A nanobody on a bacterial tRNA methyltransferase: a study in interface chemistry

The target is tRNA (guanine-N(7)-)-methyltransferase from Bacteria, an enzyme that methylates guanine bases in transfer RNA. The chain studied may be only one domain of it. The binder is a nanobody, a single antibody domain that meets its target mainly through three loops, CDR1, CDR2 and CDR3. Both structures and binding outcomes in this document were computed; none was measured in an experiment.

Target sequence: MPLASAADQGTQTGTDSGANPGSSSRSQSGLRPIRSFVLREGRLTTAQARACRELWPRYGVDWQPGVRLDLPALFQHGFQHGTGDCPRPVVLEIGFGNGEALAELAATQPGQDFLGIEVHRPGVGHLLLEAARRELTNLRVLRADATQVLADGLAAASLAQVNLFFPDPWPKTRHHKRRIVQPAFVATLAQVLAPGGHFHAVTDWAPYAEHMLAVLEAASDDFVNVTGRGAFAPRPPTRPLTRFERRGTGRGHRVFDLIYQRR

Starting nanobody sequence: QVQLVESGGGLVQPGRSLRLSCAASGYTVSRYAMAWYRQAPGKQRELVASILIDGSTYYADSVKGRFTISRDNGKNTVYLQMNSLKPEDTAVYYCNVVLDPYWGQGTQVTVSS

Computed backbone of the complex, before any changes:
């Protein structure tokens, strides 16, 4: 699975891949309602399907729109943190793909709790297997539309960091409104991030890097570019290098990091 | 192993100066965006100043004109020169690579008459 962690972006309107996706649903001659996302039942390996069923109680979060998550309770469940007096900072990754980056972050940063959101079922299954193999205790996973979780599921100022690695760039002009990084998304980030928290975005599609920069720079009442106004950041040492990124750089793709601090 | 060690804090009267040092091992400070942060009791940690690879610097509004971040690549050290200190500057000061989740012990700065 040559998935970039963000290449399976959570903001699916369900058109290209997710619509409403190209498998059994298109055989429907009748029309179905279009949702803001459609969870595509793509091909799952037997092992991934089993992982989804058997490991879900340990790592998964059953969530519905309109329900607020209790983040401290999610991470105290069943897993021993060793420092039980204060809630740890919570890091959200939107669109984690196969979870390679998220699993590495959770493994190397045991002082933080990680919440992952992804709609792509095979990617979720891969992450559950890896989390179990590594015996991670600071990871919970939602299979949901990230924009709905941000709107309904997260309290104000509840996150220390939001990561958006390699979101779908939607290169055709007619699809640019599908890009997750838009002014409304950035406004929602400002609400859910604690003051001093960070938003970290990464892309290897230069036009989308410029788009994200423009949107975030326009949000200067809420966000400060920690690298410098209008500047892309150097790669932080803690951001894992995934197989997807390695393939892109081997083909000469540049990678752009954007790092903003919530005021 | 990777380590950043802050030093140079102390108790000073308002209007005085201090220079904080951040000695790095395991990182080459010139290869990353480096920053000073501070955390006062009961408040969230906040960015104070940052310095980029190309030497560009950025400051929080509350310290602009009074504080200067710099680095000495030969000593692998980042500095924060703090002039015209105010009681509101009282905090533990931390140095870090931007987005690194591991924090040192910091160095206490207390500004009081």
């Amino acid at each position: 699975m040559p998935l970039a962690s963000a290449a399976d972006q959570g903001t699916q309107t369900g058109t290209d891949s997710g619509a409403n996706p190209g498998s059994s649903s298109r055989s429907q001659s009748g029309l179905r309602p279009i949702r803001s996302f459609v969870l595509r039942e793509g091909r799952l390996t037997t092992a991934q399907a089993r992982a989804c069923r058997e490991l879900w109680p340990r790592y998964g979060v059953d969530w519905q729109p309109g329900v607020r998550l209790d983040l401290p309770a999610l991470f105290q469940h069943g897993f021993q943190h060793g420092t039980g007096d204060c809630p740890r900072p919570v890091v959200l990754e939107i669109g984690f793909g196969n979870g390679e980056a998220l699993a590495e972050l959770a493994a190397t940063q045991p002082g933080q709790d990680f919440l992952g959101i992804e709609v792509h079922r095979p990617g979720v299954g891969h992450l559950l297997l890896e989390a179990a193999r590594r015996e991670l205790t600071n990871l919970r996973v939602l299979r949901a539309d990230a924009t709905q979780v941000l709107a309904d599921g997260l309290a104000a100022a509840s996150l220390a960091q939001v990561n958006l690695f390699f979101p779908d760039p939607w290169p055709k002009t007619r699809h640019h409104k599908r890009r997750i990084v838009q002014p409304a998304f950035v406004a929602t980030l400002a609400q859910v991030l604690a003051p001093g928290g960070h938003f970290h975005a990464v892309t290897d599609w230069a036009p989308y890097a410029e788009h994200m920069l423009a949107v975030l720079e326009a949000a200067s009442d809420d966000f400060v570019n920690v690298t410098g106004r209008g500047a892309f950041a150097p790669r932080p040492p803690t951001r894992p290098l995934t197989r997807f990124e390695r393939r892109g750089t081997g083909r000469g793709h540049r990678v752009f990091d954007l790092i903003y601090q919530r005021r | 192993q990777v380590q950043l060690v802050e030093s140079g804090g102390g108790l000073v009267q308002p209007g005085r100066s201090l220079r904080l040092s951040c000695a790095a091992s395991g990182y080459t400070v010139s290869r990353y965006a480096m920053a000073w942060y501070r955390q006062a009791p009961g408040k969230q940690r906040e960015l104070v100043a940052s310095i980029l690879i190309d030497g560009s610097t950025y400051y929080a509004d509350s310290v602009k004109g009074r504080f200067t971040i710099s680095r000495d690549n030969g000593k692998n050290t980042v500095y924060l020169q703090m002039n015209s200190l105010k009681p509101e500057d009282t905090a533990v000061y931390y140095c870090n690579v931007v987005l690194d989740p591991y924090w040192g012990q910091g160095t206490q700065v207390t500004v009081s008459s």

Residues are numbered sequentially along each chain shown. The site on the target is built largely from strands, which present H198, H200, V224, V226's neighbor N225, I259 and Q261, with loops around them that contribute Q109, V226, T227, P234, P236, P237 and T238. It is a mixed surface: nonpolar patches of valine, isoleucine and proline lie among histidines, a glutamine and exposed backbone.

In the modelled starting complex, the binder's CDR3 supplied much of the contact. Its L99 lay against the target's H198, H200, P236 and I259, V98 against V226, and P101 against Q109 and T238, while the side chain of Y102 hydrogen-bonded to the backbone of T108. From CDR2, L52 met T227 and I53 met P234. Y32 of CDR1 rested on P237, and the framework residue L47 on Q261. Each mutant below is compared with the parent, meaning the best design up to that point; the first parent is the starting nanobody.

1. The first mutant carried S50K. S50 sits in CDR2 and had no lasting contact with the target in the parent. With this mutation, predicted binding deteriorated sharply versus the parent, which was kept. The model found no reliable placement for K50. Lysine is much longer than serine and positively charged, and a likely reason is that this part of the interface had no good place for either the length or the charge.

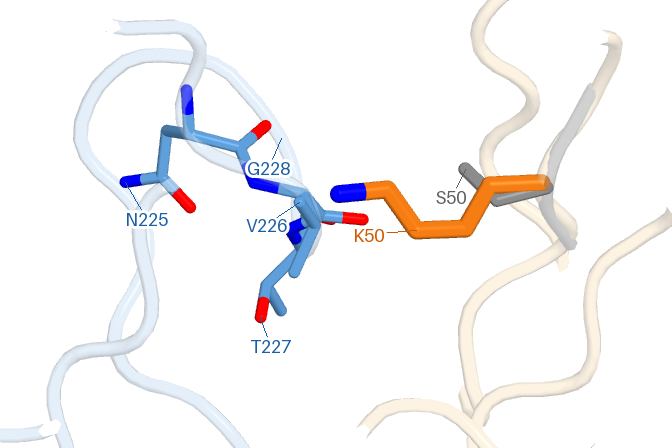
Close-up of S50K laid onto the earlier design's pose, with the old side chain in gray, the new one in orange and target residues N225, V226, T227 and G228 in blue. Each close-up shows one of several predicted models, with close polar atoms joined by dashes; a bond that most other predictions lack is treated as absent in the text.

2. The second mutant combined Y32E in CDR1 with L99E in CDR3. In the parent, Y32 lay against the target's P237, and L99 reached H198, H200, P236 and I259. Once both mutations were made, the binder was predicted to grip the target far more loosely than the parent, which stayed in place. Neither glutamate could be positioned with confidence. The pair replaced an aromatic and a nonpolar side chain with negative charges, which probably suited the proline and isoleucine surfaces poorly, but the test cannot divide the loss between them.

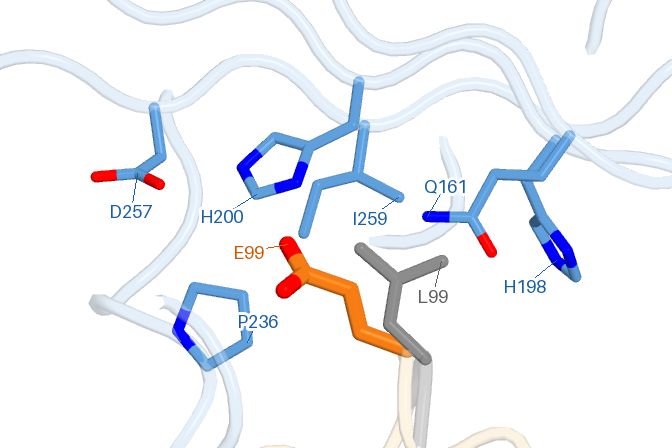
Close-up of L99E laid onto the earlier design's pose, with target residues Q161, H198, H200, P236, D257 and I259.

3. The next mutant paired S50G in CDR2 with V98F in CDR3. S50 still had no steady partner on the target, while V98 touched V226. With the two mutations applied, binding was predicted to go down by a large margin, and the parent was retained. Neither new residue had a trustworthy position. Phenylalanine is considerably bulkier than valine, so crowding at position 98 is a plausible cause, although the accompanying glycine may have contributed.

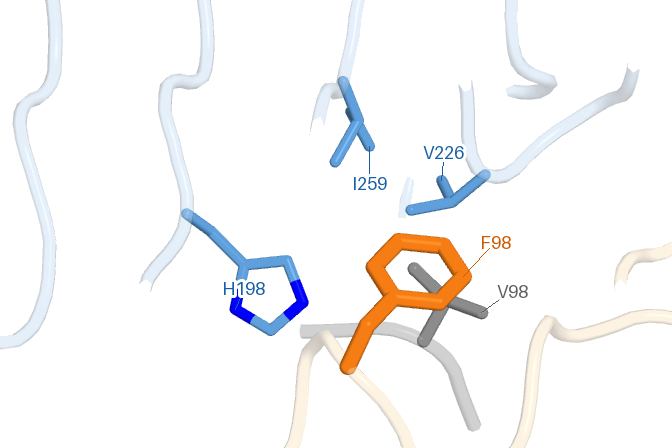
Close-up of V98F, with target residues H198, V226 and I259.

4. L99W was then examined alone. The leucine's contacts in the parent were those already described: H198, H200, P236 and I259 of the target. The mutation left the modelled nanobody a weaker binder, by a plain margin, and the parent was unchanged. W99 had no dependable placement. Tryptophan is nonpolar over most of its surface, as leucine is, but much larger, so size is the likelier difficulty here.

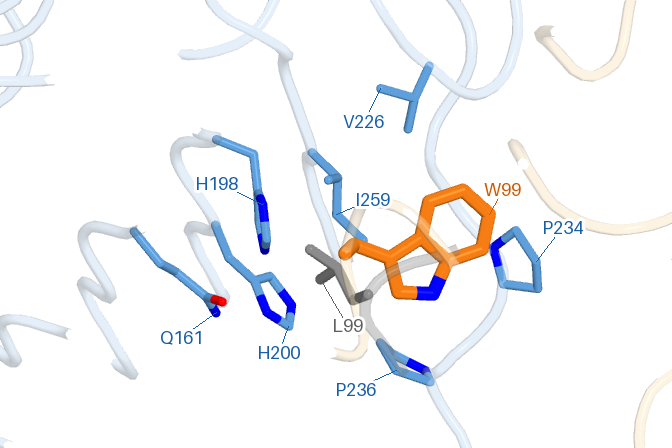
Close-up of L99W, with target residues Q161, H198, H200, V226, P234, P236 and I259.

5. L99D tested the same position with a short, charged side chain, again replacing the leucine that covered H198, H200, P236 and I259. L99D in the binder was predicted to weaken binding to the target greatly, so the parent remained. The model could not place D99 confidently. Aspartate is close to leucine in size but carries a negative charge; the probable reason is the loss of a nonpolar side chain from a position that lies against I259 and P236.

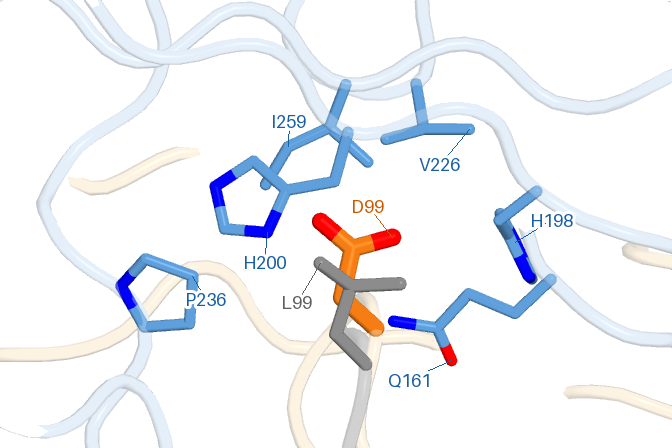
Close-up of L99D laid onto the earlier design's pose, with target residues Q161, H198, H200, V226, P236 and I259.

6. D100S changed the CDR3 residue next to L99. D100 made no steady contact with the target in the parent. Predicted binding improved greatly over the parent, and this mutant became the new parent. S100 touched nothing lasting either, so its own contacts do not explain the gain. Elsewhere, L47 now also met the target's G196, S50 hydrogen-bonded to Q261, and L52 met V224 while giving up T227. Removing a negative charge that had no partner may have helped, but that is only an inference.

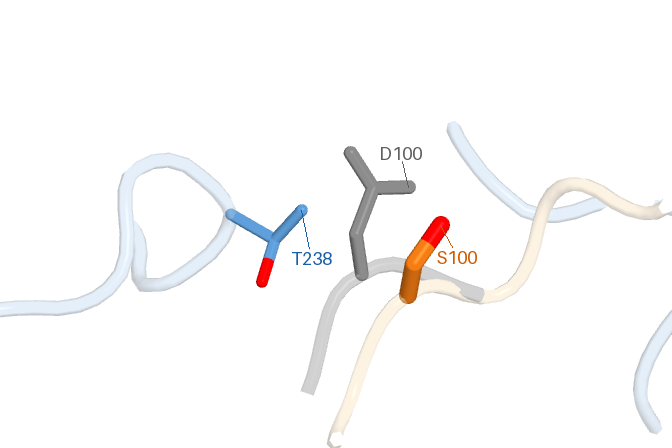
Close-up of D100S, with target residue T238.

7. S50E returned to CDR2. In the new parent, S50 was hydrogen-bonded to the target's Q261. Once glutamate took its place, the binder was expected to hold the target far more loosely than the parent did, and the parent was kept. E50 had no reliable position. Glutamate can hydrogen-bond too, but it is longer than serine and negatively charged, and one or both of those differences probably counted against it.

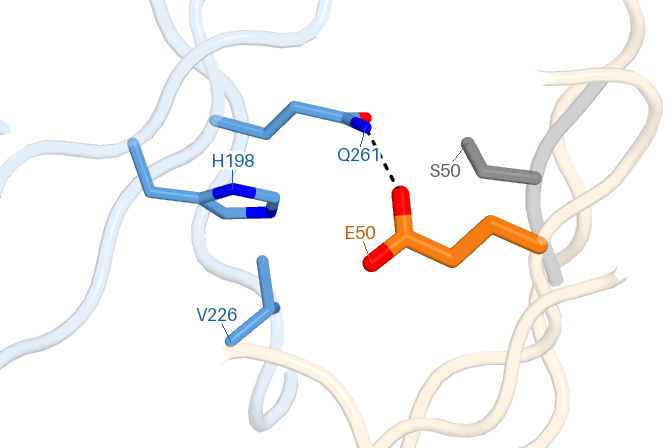
Close-up of S50E, with target residues H198, V226 and Q261.

8. The following mutant joined S50N to V98W. In the parent, S50 held its hydrogen bond to Q261, and V98 lay against H198. With both mutations in the binder, binding was predicted to fall by a large margin, and the parent stood. N50 nevertheless kept the bond to Q261, while W98 exchanged H198 for V226, P234 and I259. The contacts alone therefore do not account for the loss. The great bulk of tryptophan compared with valine is a possible cause, though asparagine's share is unknown.

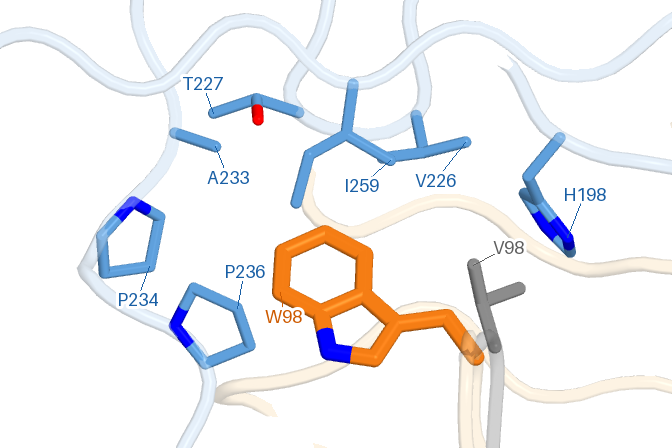
Close-up of V98W, with target residues H198, V226, T227, A233, P234, P236 and I259.

9. I53H altered the tip of CDR2. I53 lay against the target's T227 and P234, and its backbone hydrogen-bonded with the backbone of V226. The mutation left the nanobody a much weaker binder by prediction, and the parent was not replaced. H53 could not be placed with confidence. Histidine is more polar than isoleucine, so it was probably a poorer partner for the nonpolar surface of P234.

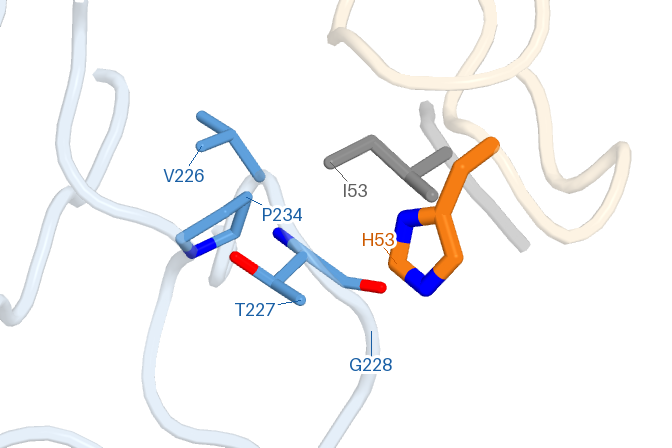
Close-up of I53H laid onto the earlier design's pose, with target residues V226, T227, G228 and P234.

10. L52F enlarged a neighboring CDR2 side chain. L52 touched V224 and V226 of the target in the parent. L52F in the binder was predicted to strengthen binding to the target greatly, and the mutant became the new parent. F52 kept both valines and added Q261. The side chain of Q44, in the framework, gained a hydrogen bond to the backbone of P87, while Y58 lost its contact with V224. The broader nonpolar surface of phenylalanine is a reasonable explanation for the gain.

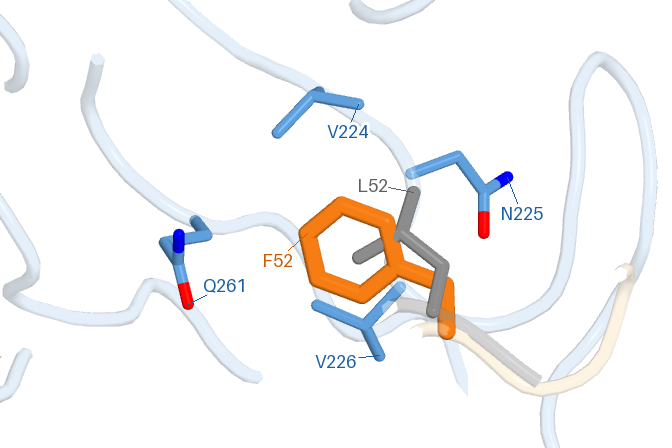
Close-up of L52F, with target residues V224, N225, V226 and Q261.

11. V98L and L99M were introduced together in CDR3. In the parent, V98 lay against H198, and L99 covered Q161, H198, H200, P236 and I259. Predicted binding deteriorated heavily versus the parent, which was carried on. Yet L98 kept H198 and added V226, and M99 retained every partner of the leucine. The one listed loss was the backbone hydrogen bond between D54 of the binder and T227 of the target. These contacts do not adequately explain so large a drop, nor do they show which mutation was responsible.

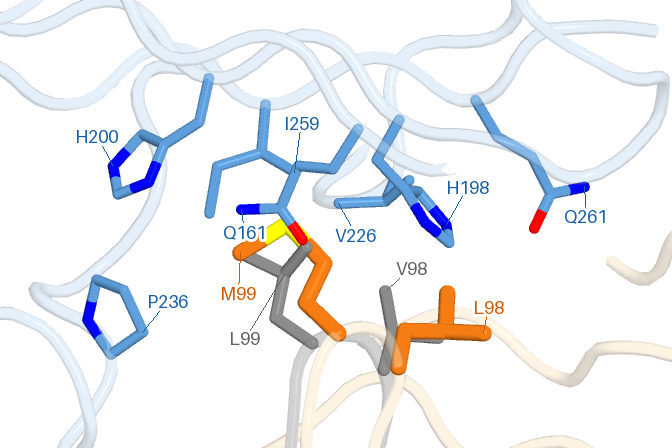
Close-up of V98L and L99M, with target residues Q161, H198, H200, V226, P236, I259 and Q261.

12. A33G removed a single methyl group from CDR1. A33 had rested against the target's V226. Once the mutation was made, the binder was predicted to grip the target much more loosely than the parent, which was retained. G33 had no steady contact. Q44 also lost C86, and D54 lost its backbone hydrogen bond with T227, while P101 gained Q112. Glycine has no side chain to offer V226, which probably accounts for part of the loss.

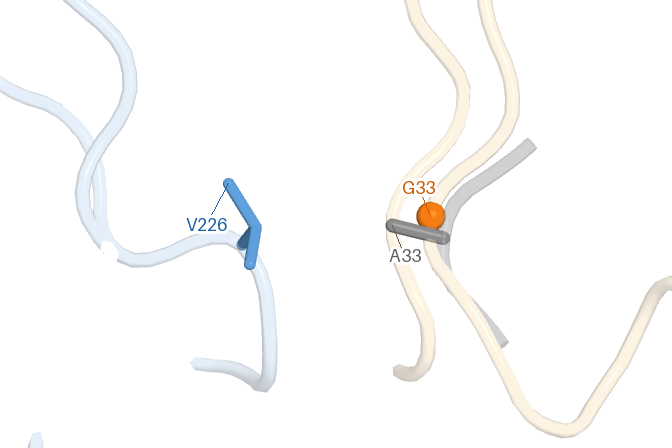
Close-up of A33G, with target residue V226.

13. F52A and Y58D were made together in CDR2. In the parent, F52 touched V224, V226 and Q261, and Y58 lay against R263. With both applied, binding was predicted to go up by a plain margin, and this mutant became the new parent. A52 kept only V226, but D58 formed a salt bridge with R263. The side chain of Y37 gained a hydrogen bond to the backbone of G196 and packed against that residue, V98 added V226, and Q44 lost its bond to P87. The pairing of opposite charges at R263 probably helped, though neither mutation was tested alone.

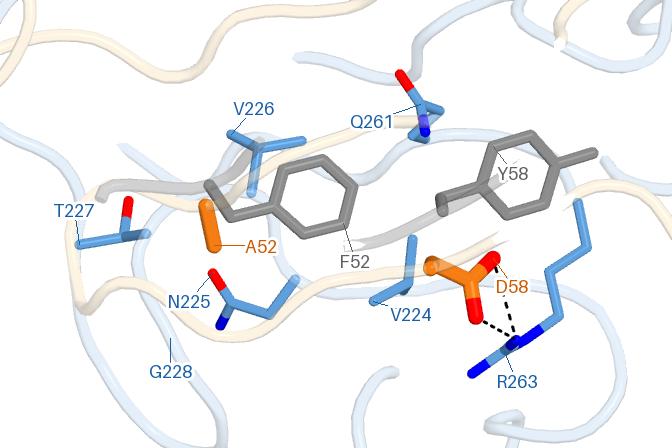
Close-up of F52A and Y58D, with target residues V224, N225, V226, T227, G228, Q261 and R263.

14. A52L was combined with L99M. A52 touched V226 in the parent, and L99 again covered Q161, H198, H200, P236 and I259. The two mutations left the modelled nanobody a far weaker binder, and the parent was kept. Both new residues held the same partners as the old ones. The losses lay elsewhere: Y37 gave up its hydrogen bond and its packing at G196, and V98 gave up V226. The larger side chain at position 52 may have disturbed these neighbors, but the effect of methionine cannot be separated from it.

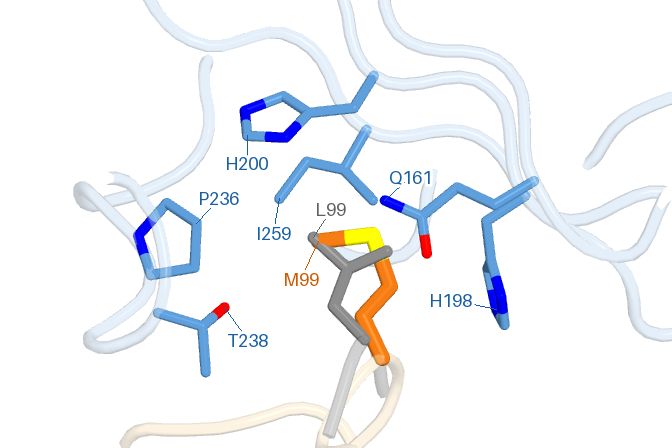
Close-up of L99M, with target residues Q161, H198, H200, P236, T238 and I259.

15. A52Y placed an aromatic residue at position 52, where the parent's alanine touched V226. By prediction, A52Y in the binder weakened binding to the target, by a plain margin, and the parent was unchanged. Y52 actually gained contacts, meeting V224 as well as V226 and hydrogen-bonding to Q261. As in the preceding mutant, however, Y37 lost both its interactions at G196, and V98 lost V226. The likely inference is that the bulk of tyrosine cost more around it than its own contacts returned.

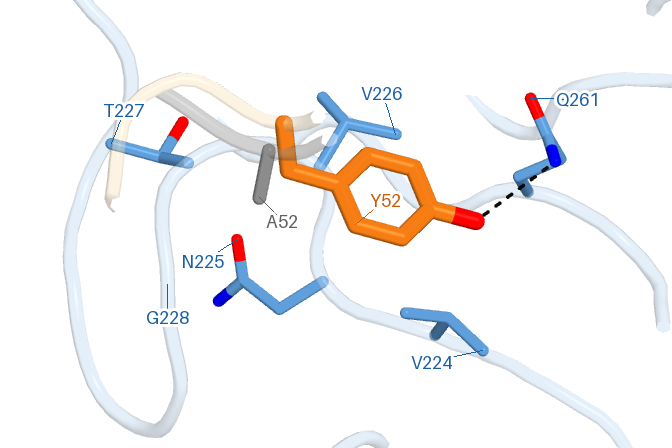
Close-up of A52Y, with target residues V224, N225, V226, T227, G228 and Q261.

The best design was therefore the mutant that introduced F52A and Y58D. Relative to the starting nanobody it carries L52A, Y58D and D100S, and its binding was predicted to be far stronger.

Final nanobody sequence: QVQLVESGGGLVQPGRSLRLSCAASGYTVSRYAMAWYRQAPGKQRELVASIAIDGSTDYADSVKGRFTISRDNGKNTVYLQMNSLKPEDTAVYYCNVVLSPYWGQGTQVTVSS

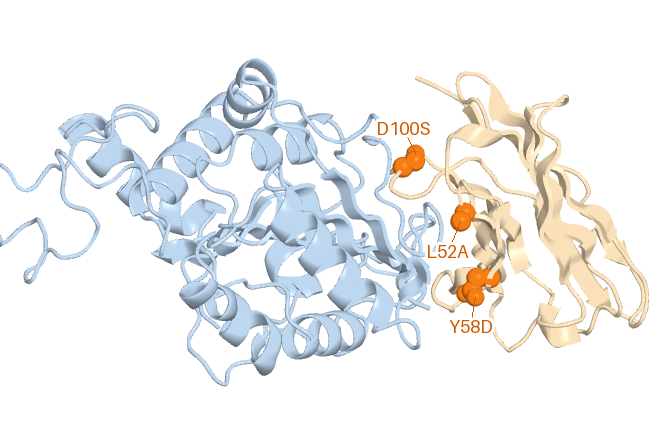
The whole final complex, with the target in pale blue, the binder in pale orange and the side chains that differ from the start shown as orange spheres.

What this target wants from a binder, as far as the predictions show, is a compact nonpolar center with a few well-placed polar contacts around it. Position 99 is the clearest case. Leucine was favored there, spanning Q161, H198, H200, P236 and I259; tryptophan and aspartate each failed alone, and glutamate and methionine failed in combinations. Methionine kept the leucine's contacts, so a matching list of contacts is no guarantee. Valine was retained at position 98, but its replacements by phenylalanine, tryptophan and leucine were all tested in pairs, so the case against larger residues there is suggestive only.

In CDR2, the predictions favor isoleucine over histidine at position 53, and a small, uncharged serine at position 50, where it can bond to Q261. Lysine and glutamate both failed there alone, whereas glycine and asparagine were never isolated. Position 52 depends on its surroundings: phenylalanine improved on leucine in one parent, yet in the later one, with D58 present, alanine was favored over tyrosine. An acidic residue at position 58 is promising opposite R263, although its benefit was seen only together with F52A.

Small changes also matter. The methyl group of A33 against V226 appears worth keeping, and serine was preferred to aspartate at position 100 although neither touched the target. Y32 against P237 is best left aromatic for now, since its glutamate replacement was tested only alongside L99E. Y37 at G196, the backbone of D54 at T227 and Y102 at T108 complete the modelled interface, but none was itself mutated. The predictions advise against putting charge at positions 50 and 99, and against judging a larger side chain by its own new contacts without checking what its neighbors lose.